Mutational study of a nanobody against a glutaredoxin

The target was a glutaredoxin from Actinomycetota, possibly one domain of a longer protein. All structures and outcomes here were computed, and no affinity was measured.

Target sequence: MRDGSVMEIVLLSQDHCKWCDDAKAILERITPAYPASFVVVDLDSAAGRELAARGGVLFPPGLFIDGDLFSYGRLSQRKLARELDQQLSNRDQR

Starting nanobody: QVQLVESGGGLVQTGDSLRLSCAASGRTSSITQMGWFRQAPGKERELVAAIDVGSGDTYYADFAKGRFTISRDNAKNMLYLRMSSLKPEDTAVYYCAAATVYKDGSRLKGTIYWGQGTQVTVSS

Predicted structure:
Amino acid sequence: MRDGSVMEIVLLSQDHCKWCDDAKAILERITPAYPASFVVVDLDSAAGRELAARGGVLFPPGLFIDGDLFSYGRLSQRKLARELDQQLSNRDQR
Amino acid sequence: QVQLVESGGGLVQTGDSLRLSCAASGRTSSITQMGWFRQAPGKERELVAAIDVGSGDTYYADFAKGRFTISRDNAKNMLYLRMSSLKPEDTAVYYCAAATVYKDGSRLKGTIYWGQGTQVTVSS
């Protein structure tokens, strides 16, 4: 039986956005090493606008982990990996 | 609490330039990003340009690249949008926005403050 507890990452994104493309590449590269999945939400959609308002994000990208704002602006792979390591450790201790 | 007041809108001709200003006051030390949005009749509000207060990095929507310039005067807490080569499709209400983000324990909290908007009308 596989563990169904998966960290859920949401990337607020827009088309024609270099920092968004960079963030997608980072997520694709590192999330396979974790029990994590990500989805991309269009900042111009109703869901995207609501999430941006709740997170205080004016321009893409914005990144949320399990519903909490993690990052705004340019995404740092190093900071993301550190956070995912920490959250995985916390979950394993439950 | 942040207050934002826009100015500089008006009626102009195709090809003209216009500079919008936004004065920020209140708890401005928590502002992390500022930007300009616009909303034309029958359309959703859309980002025009934004700036990260800490790094100074800027972001422009495709339609704004090459024609619009966002800038900020930190000492005066002023945000500007210089618009050039204006077209009728730039007609909209332009809003100043400020995002605030700060830590609450291990989490980040945010909100967005909006100005009342300033009308820009570009006649053909």

Numbering runs sequentially along each chain rather than by an antibody scheme. In the starting model, the nanobody gathered around the target's loop residues Leu58 and Phe59. Binder Gln33 in CDR1 hydrogen-bonded to the Leu58 backbone and touched both residues. Binder Phe37, Ala97, Ala99 and Ile112 lay against Leu58, while Leu47, Ala50 and Tyr59 met Phe59. CDR2 also reached target Gln14, Cys17 and Trp19, and CDR3 ran past strand residues Asp68 and Leu69. Binder Glu44 and Arg107 formed salt bridges with target Arg49 and Asp68, respectively. This design was the first baseline, and each variant was built on and compared with the baseline of the time.

With A99F/R107Q, the nanobody was predicted to bind far worse, and it could not be placed reliably on the target. In CDR3, Ala99 had sat against target Gly56 and Leu58, where a phenyl ring may not fit. Glutamine at 107 also removed the charge that had paired with target Asp68. Either mutation could have been responsible.

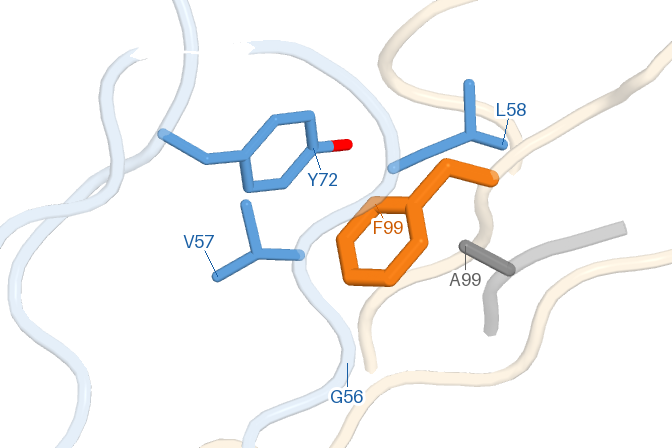
A99F near target Gly56, Val57, Leu58 and Tyr72, with the old side chain in gray, the new one in orange and target residues in blue. Each close-up shows one of several predicted models, with close polar atoms joined by dashes; the discussion ignores those that don't recur across predictions.

Y59W/A99F was probably a much worse binder, again without a trustworthy model of the complex. Tyr59 in CDR2 had hydrogen-bonded to target Gln14 and rested against Cys17, Phe59 and Pro60. Tryptophan is larger and lacks the hydroxyl. A99F recurring in two unfavorable variants suggested crowding near target Leu58, though it was never tested alone.

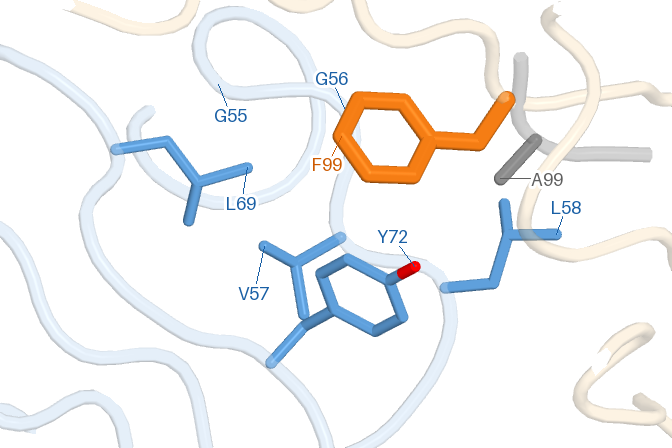
A99F beside target Gly55 to Leu58, Leu69 and Tyr72.

Once T32L/Q33R/R107Y was introduced, predicted binding became far looser and no dependable pose emerged. Thr32 had touched target Tyr72, and Arg107 had paired with Asp68. Replacing Gln33 seemed the likeliest problem, since it put a long, charged side chain where a neutral amide had fitted among target Leu58, Phe59 and Tyr72.

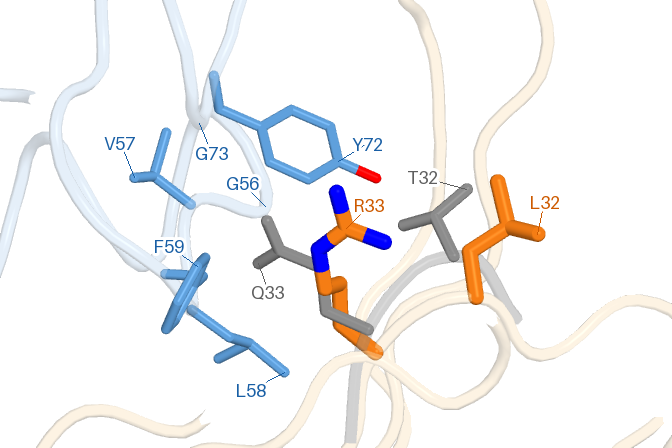
Q33R and T32L with target Leu58, Phe59, Tyr72 and their neighbors.

V101I/R107S/T111E enhanced predicted binding. Within CDR3, Val101 had met only target Leu69, whereas isoleucine, one carbon larger, also reached Gly56 and Tyr72. Ser107 stayed against target Asp68 without the salt bridge, so that ion pair was evidently dispensable. Glu111, like the threonine before it, only grazed the target. Binder Leu108 gained target Phe70, while Thr32 lost Tyr72 and Ala99 lost Gly56. Better nonpolar filling at 101 was a plausible but unisolated cause. All three mutations entered the baseline.

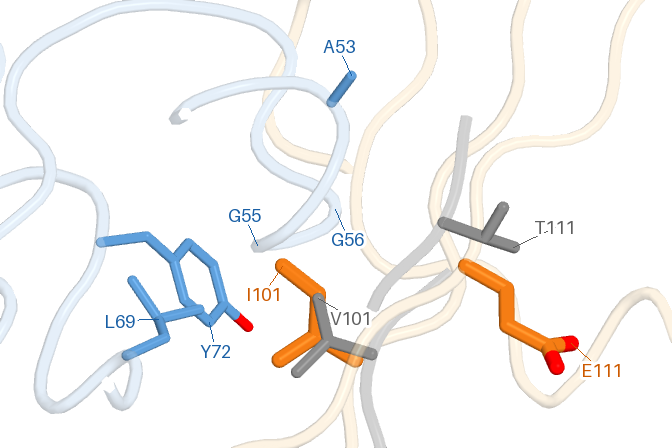
V101I and T111E with target Ala53, Gly55, Gly56, Leu69 and Tyr72.

Carrying G35D/L108R/K109R, the modelled complex appeared far less stable than the baseline, and its geometry was uncertain. Leu108 had made a backbone hydrogen bond with target Leu69 and laid its side chain against Leu69, Phe70 and Tyr72. Arginine brought a charge to that largely nonpolar patch, and aspartate at 35 brought another close to target Leu58. Either could be costly to bury. Lys109 had only brushed target Asp68.

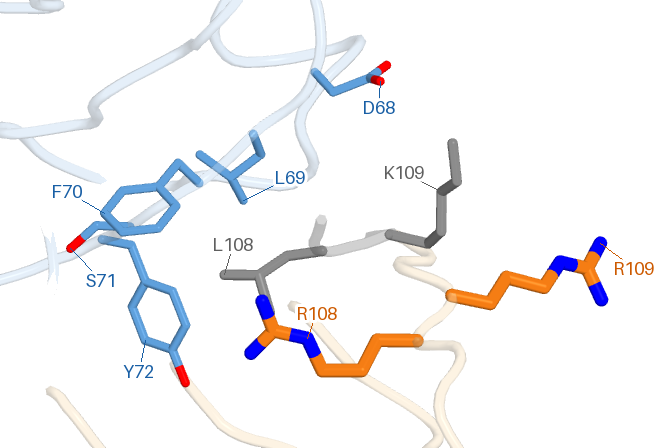
L108R and K109R, overlaid on the baseline pose, beside target Asp68 to Tyr72.

D52E/D57E was expected to weaken binding. Both CDR2 acids grew by one methylene. Glu52 now rested on target Tyr72, which Asp52 had hardly reached, and Glu57 kept the contact with Trp19. Binder Ile112 gained target Ala53, but Tyr59 lost Cys17. The longer acids found no salt bridge, so they may simply have pushed charge toward aromatic surfaces. The baseline was kept.

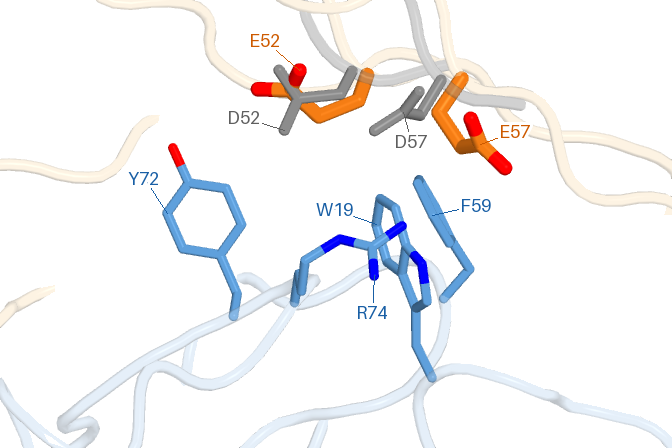
D57E and D52E with target Trp19, Phe59, Tyr72 and Arg74.

With D52E/L108D, the nanobody was predicted to bind far worse and had no reliable placement. Asp52 had been marginal to the interface, and D52E had been compatible with a defined pose in the previous variant. Suspicion therefore fell on L108D, which swapped the leucine covering target Leu69, Phe70 and Tyr72 for a short carboxylate.

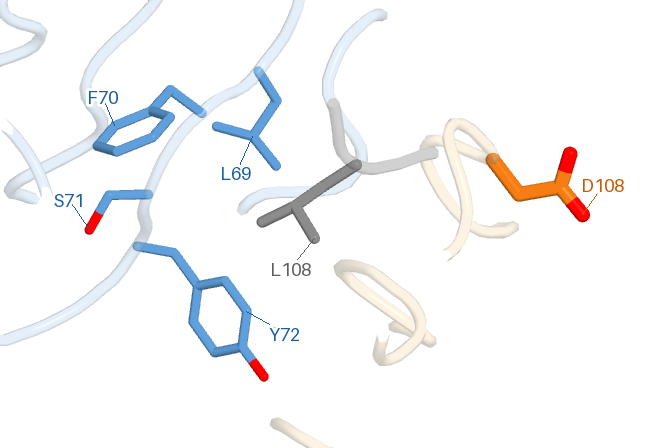
L108D, overlaid on the baseline pose, next to target Leu69, Phe70, Ser71 and Tyr72.

S106R/S107R was probably a better binder. Ser106 had scarcely reached Glu83 on a target helix, and Ser107 had touched only Asp68. Both arginines formed salt bridges with Glu83, and Arg107 also lay along target Ile65, Asp68 and Phe70. Arginine thus returned to 107 with a different charge partner. Long, positive side chains plausibly suited this acidic site, although binder Ile101 lost target Leu69. This variant became the baseline.

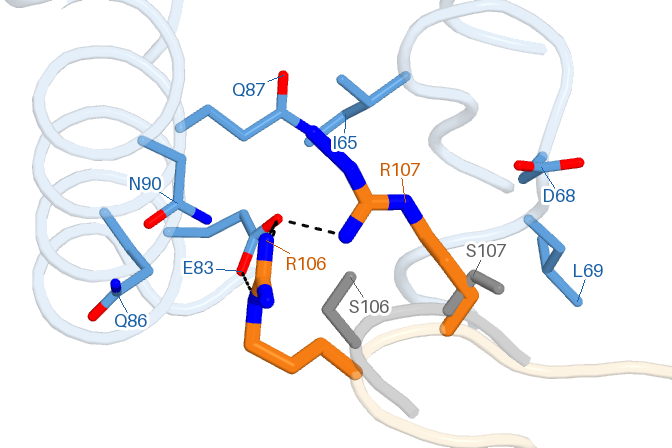
S107R and S106R with target Ile65, Asp68, Glu83, Gln87 and nearby residues.

Once I101V/Y102F was made, the nanobody bound more loosely in the prediction. Ile101 had covered target Gly56, Val57 and Tyr72, whereas valine met Leu69 and Tyr72. Neither aromatic at 102 held a consistent contact. Binder Thr32 and Ala99 regained their starting contacts and Arg107 paired with target Asp68, but Arg107 left Phe70 and framework Lys65 lost a hydrogen bond to the target's His16 backbone. The result fitted a preference for isoleucine at 101, though an effect of 102 on loop shape remained possible.

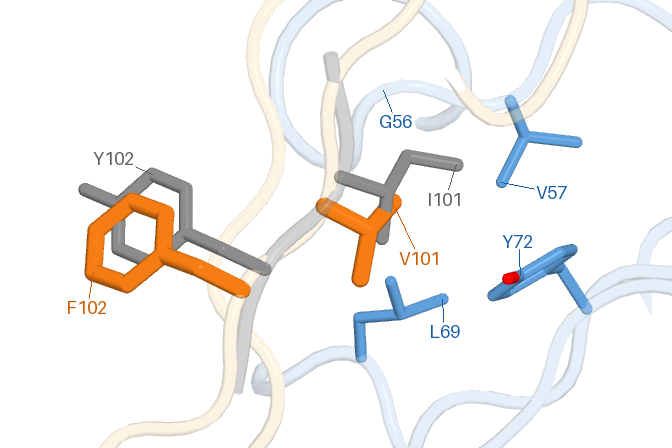
I101V and Y102F with target Gly56, Val57, Leu69 and Tyr72.

Y59F/L108V/G110F greatly diminished predicted binding and left the pose unresolved. Phe59 in the binder lacked the hydroxyl that probably made the bond to target Gln14. Valine shortened the side chain spanning target Leu69 to Tyr72. Gly110 had made a backbone hydrogen bond with target Gly55, a close approach that may leave no room for a ring. The three effects could not be separated.

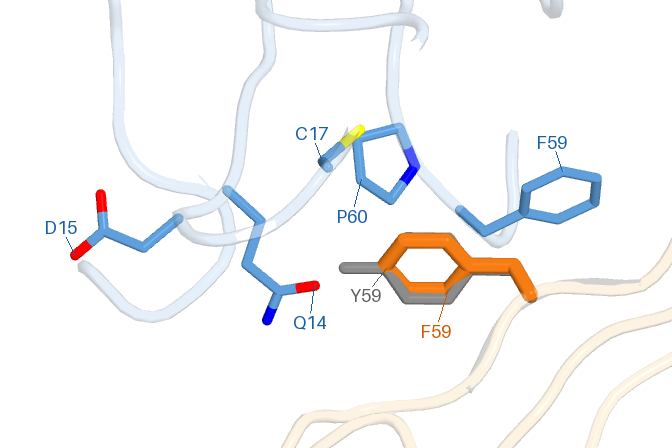
Y59F, overlaid on the baseline pose, among target Gln14, Asp15, Cys17, Phe59 and Pro60.

Carrying I101V/L108F, the modelled complex appeared much less stable. Phe108 kept the backbone bond and contact with target Leu69 but lost Phe70, Ser71 and Tyr72. Val101 only skimmed the surface. The surrounding shifts matched those of I101V/Y102F, so the larger decline pointed toward Phe108. Hydrophobicity alone was apparently insufficient there, and leucine's shape seemed to matter.

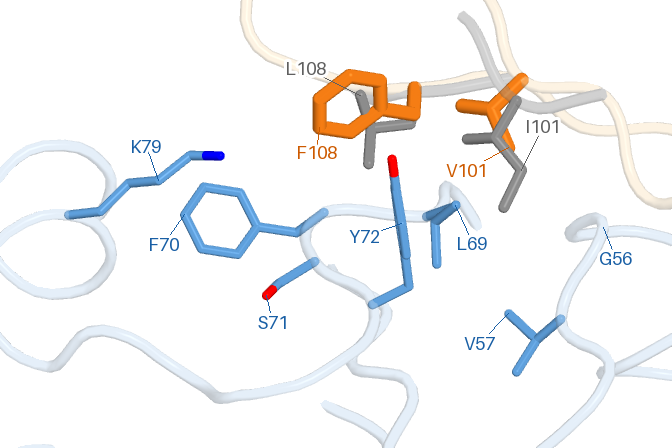
L108F and I101V with target Gly56, Val57, Leu69 to Tyr72 and Lys79.

A50V/I101L was expected to weaken binding sharply. Leu101 met target Leu69 and Tyr72 but gave up Gly56 and Val57. Val50 in CDR2 still touched target Phe59, yet binder Leu47 lost that ring, Tyr59 lost Pro60, and Glu44 lay less closely against Arg49. New contacts from binder Thr32 and Arg107 did not compensate. The added bulk at 50 may have wedged the surfaces apart, or the different branching at 101 may have shifted the fit.

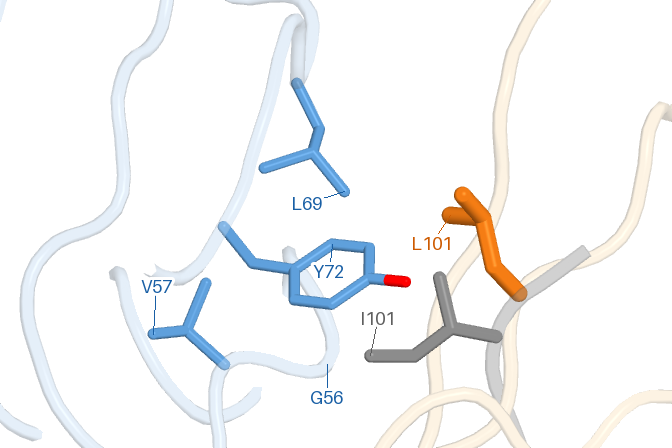
I101L beside target Gly56, Val57, Leu69 and Tyr72.

With A97Y/R107L, binding was predicted to be far worse, and no credible complex was obtained. Ala97 had been directly against target Leu58, where tyrosine would need much more space. Arg107 had touched target Ile65, Asp68 and Phe70, and leucine could not replace its salt bridge with Glu83. Crowding and the lost polar interaction were both possible causes.

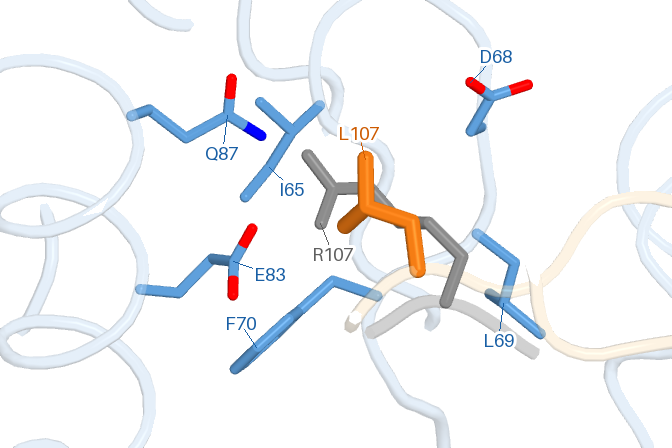
R107L with target Ile65, Asp68, Leu69, Phe70, Glu83 and Gln87.

I101P/K109H was probably a much worse binder. Pro101 retained only a faint contact with target Tyr72, and His109 lost the light touch that lysine had made with Gly55. Binder Arg106 lost its Glu83 salt bridge and Arg107 left Asp68, suggesting that proline's constrained backbone had reshaped CDR3. Binder Asp57 gained a salt bridge with target Arg74 and Tyr59 reached Trp19, without rescuing the variant.

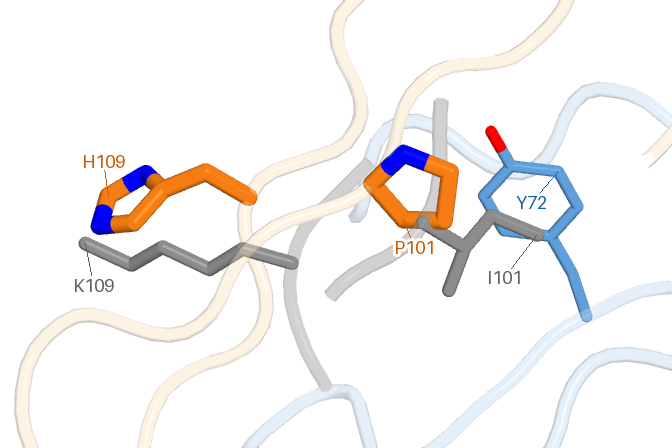
I101P and K109H near target Tyr72, with the baseline binder overlaid on the variant's pose.

Once Y59V/R106N was made, predicted binding loosened greatly. Val59 kept only target Phe59, giving up Gln14, Cys17 and Pro60. Asn106, shorter and neutral, no longer engaged Glu83. Binder Leu47 lost target Phe59 and Asp62 lost its hydrogen bond to His16, while Thr32, Ala99 and Ile101 regained earlier contacts. Shrinking both side chains appeared to loosen two separate parts of the interface.

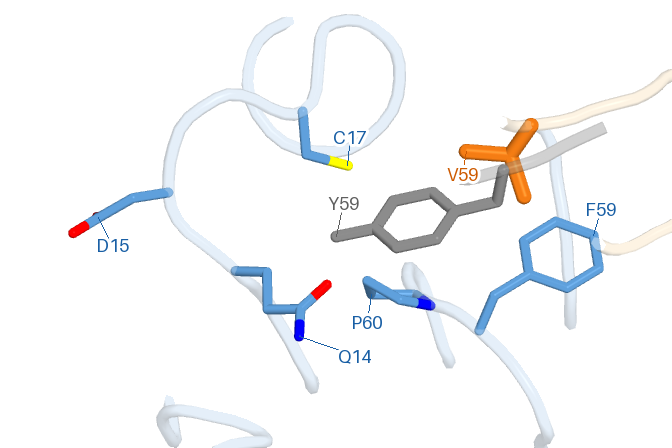
Y59V with target Gln14, Asp15, Cys17, Phe59 and Pro60.

R107Y/K109I diminished predicted binding. Tyr107 kept the arginine's contacts with target Ile65, Asp68 and Phe70, and traded the salt bridge for hydrogen bonds to Glu83 and Gln87. Binder Arg106 also drew closer to Glu83. Ile109 made no lasting contact, where lysine had grazed target Gly55. These contacts did not explain the decline, and the baseline stayed unchanged.

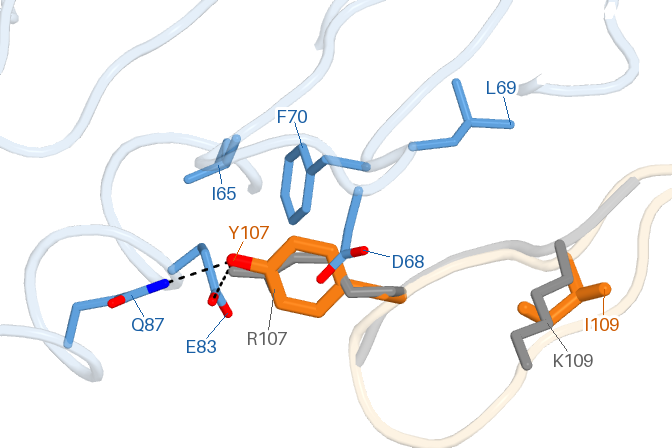
R107Y and K109I with target Ile65, Asp68 to Phe70, Glu83 and Gln87.

Carrying D57Y/R107Y, the modelled complex appeared far more stable. Asp57 had touched only target Trp19, whereas Tyr57 lay against both Trp19 and Phe59, giving those rings an aromatic partner in place of an acid. Tyr107 made the same contacts and hydrogen bonds as in the preceding variant. The opposite outcomes therefore traced to gaining Tyr57, keeping Lys109, or both, leaving the share of Tyr107 unknown. Both tyrosines joined the baseline.

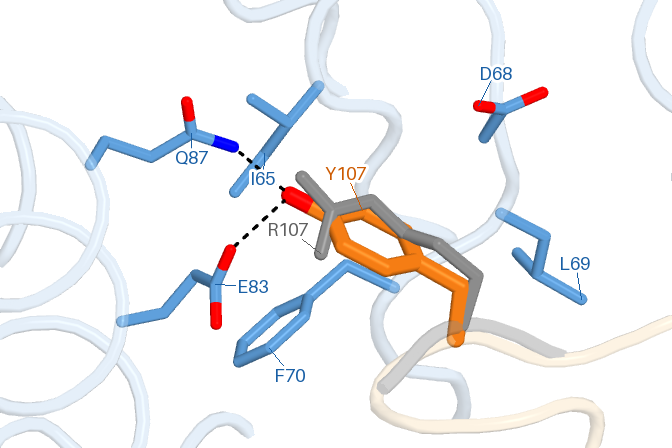
R107Y among target Ile65, Asp68, Leu69, Phe70, Glu83 and Gln87.

Y107I/E111W was expected to weaken binding severely, and the complex could not be modelled with confidence. Isoleucine could not make Tyr107's hydrogen bonds to target Glu83 and Gln87. Tryptophan placed a large ring where Glu111 had just skirted target Gly56. Either might have disturbed CDR3.

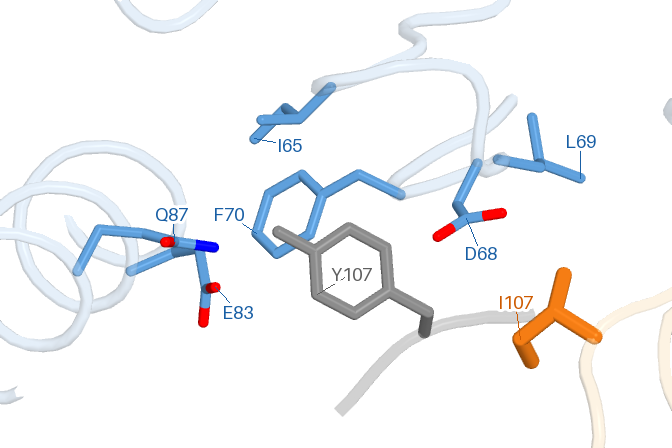
Y107I, overlaid on the baseline pose, with target Ile65, Asp68 to Phe70, Glu83 and Gln87.

The best design overall was the D57Y/R107Y variant, which differed from the start by D57Y/V101I/S106R/R107Y/T111E. It was predicted to bind far better than the starting nanobody, with a confidently modelled interface.

Final nanobody: QVQLVESGGGLVQTGDSLRLSCAASGRTSSITQMGWFRQAPGKERELVAAIDVGSGYTYYADFAKGRFTISRDNAKNMLYLRMSSLKPEDTAVYYCAAATIYKDGRYLKGEIYWGQGTQVTVSS

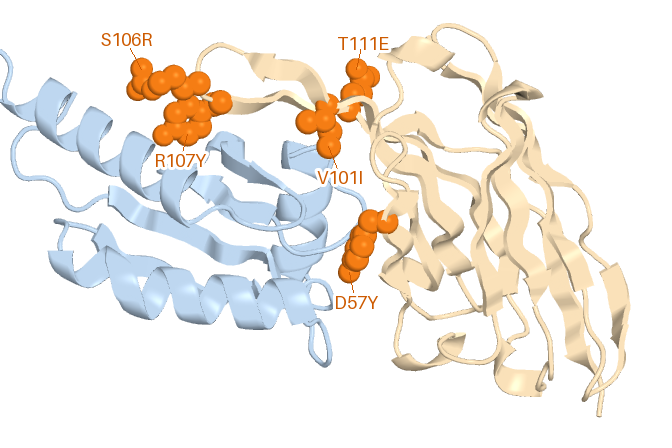
The final complex, with the target in pale blue, the binder in pale orange and side chains that differ from the start as orange spheres.

Because mutations always came in groups, the preferences of single positions remained inferences. The predictions favored a close fit around target Leu58 and Phe59, made by binder Gln33, Phe37, Leu47 and Ile112, with small alanines at 50, 97 and 99. They favored tyrosine at binder 57 against target Trp19 and Phe59, and tyrosine at 59 to join a Gln14 hydrogen bond with ring contacts. Framework Glu44 met target Arg49, and Asp62 and Lys65 held His16.

In CDR3, the predictions favored isoleucine at 101 over target Gly56, Val57 and Tyr72, leucine at 108 along the Leu69 to Tyr72 strand, and arginine at 106 opposite Glu83. Position 107 was more permissive, with serine, arginine and tyrosine each appearing in an improved design, and the best using tyrosine to reach Glu83 and Gln87. The predictions disfavored variants with added bulk or charge beside target Leu58, longer acids in CDR2, proline at 101, large rings at 110 or 111, purely aliphatic side chains at 107, or any of the tested replacements for binder Tyr59, Leu108 and Lys109.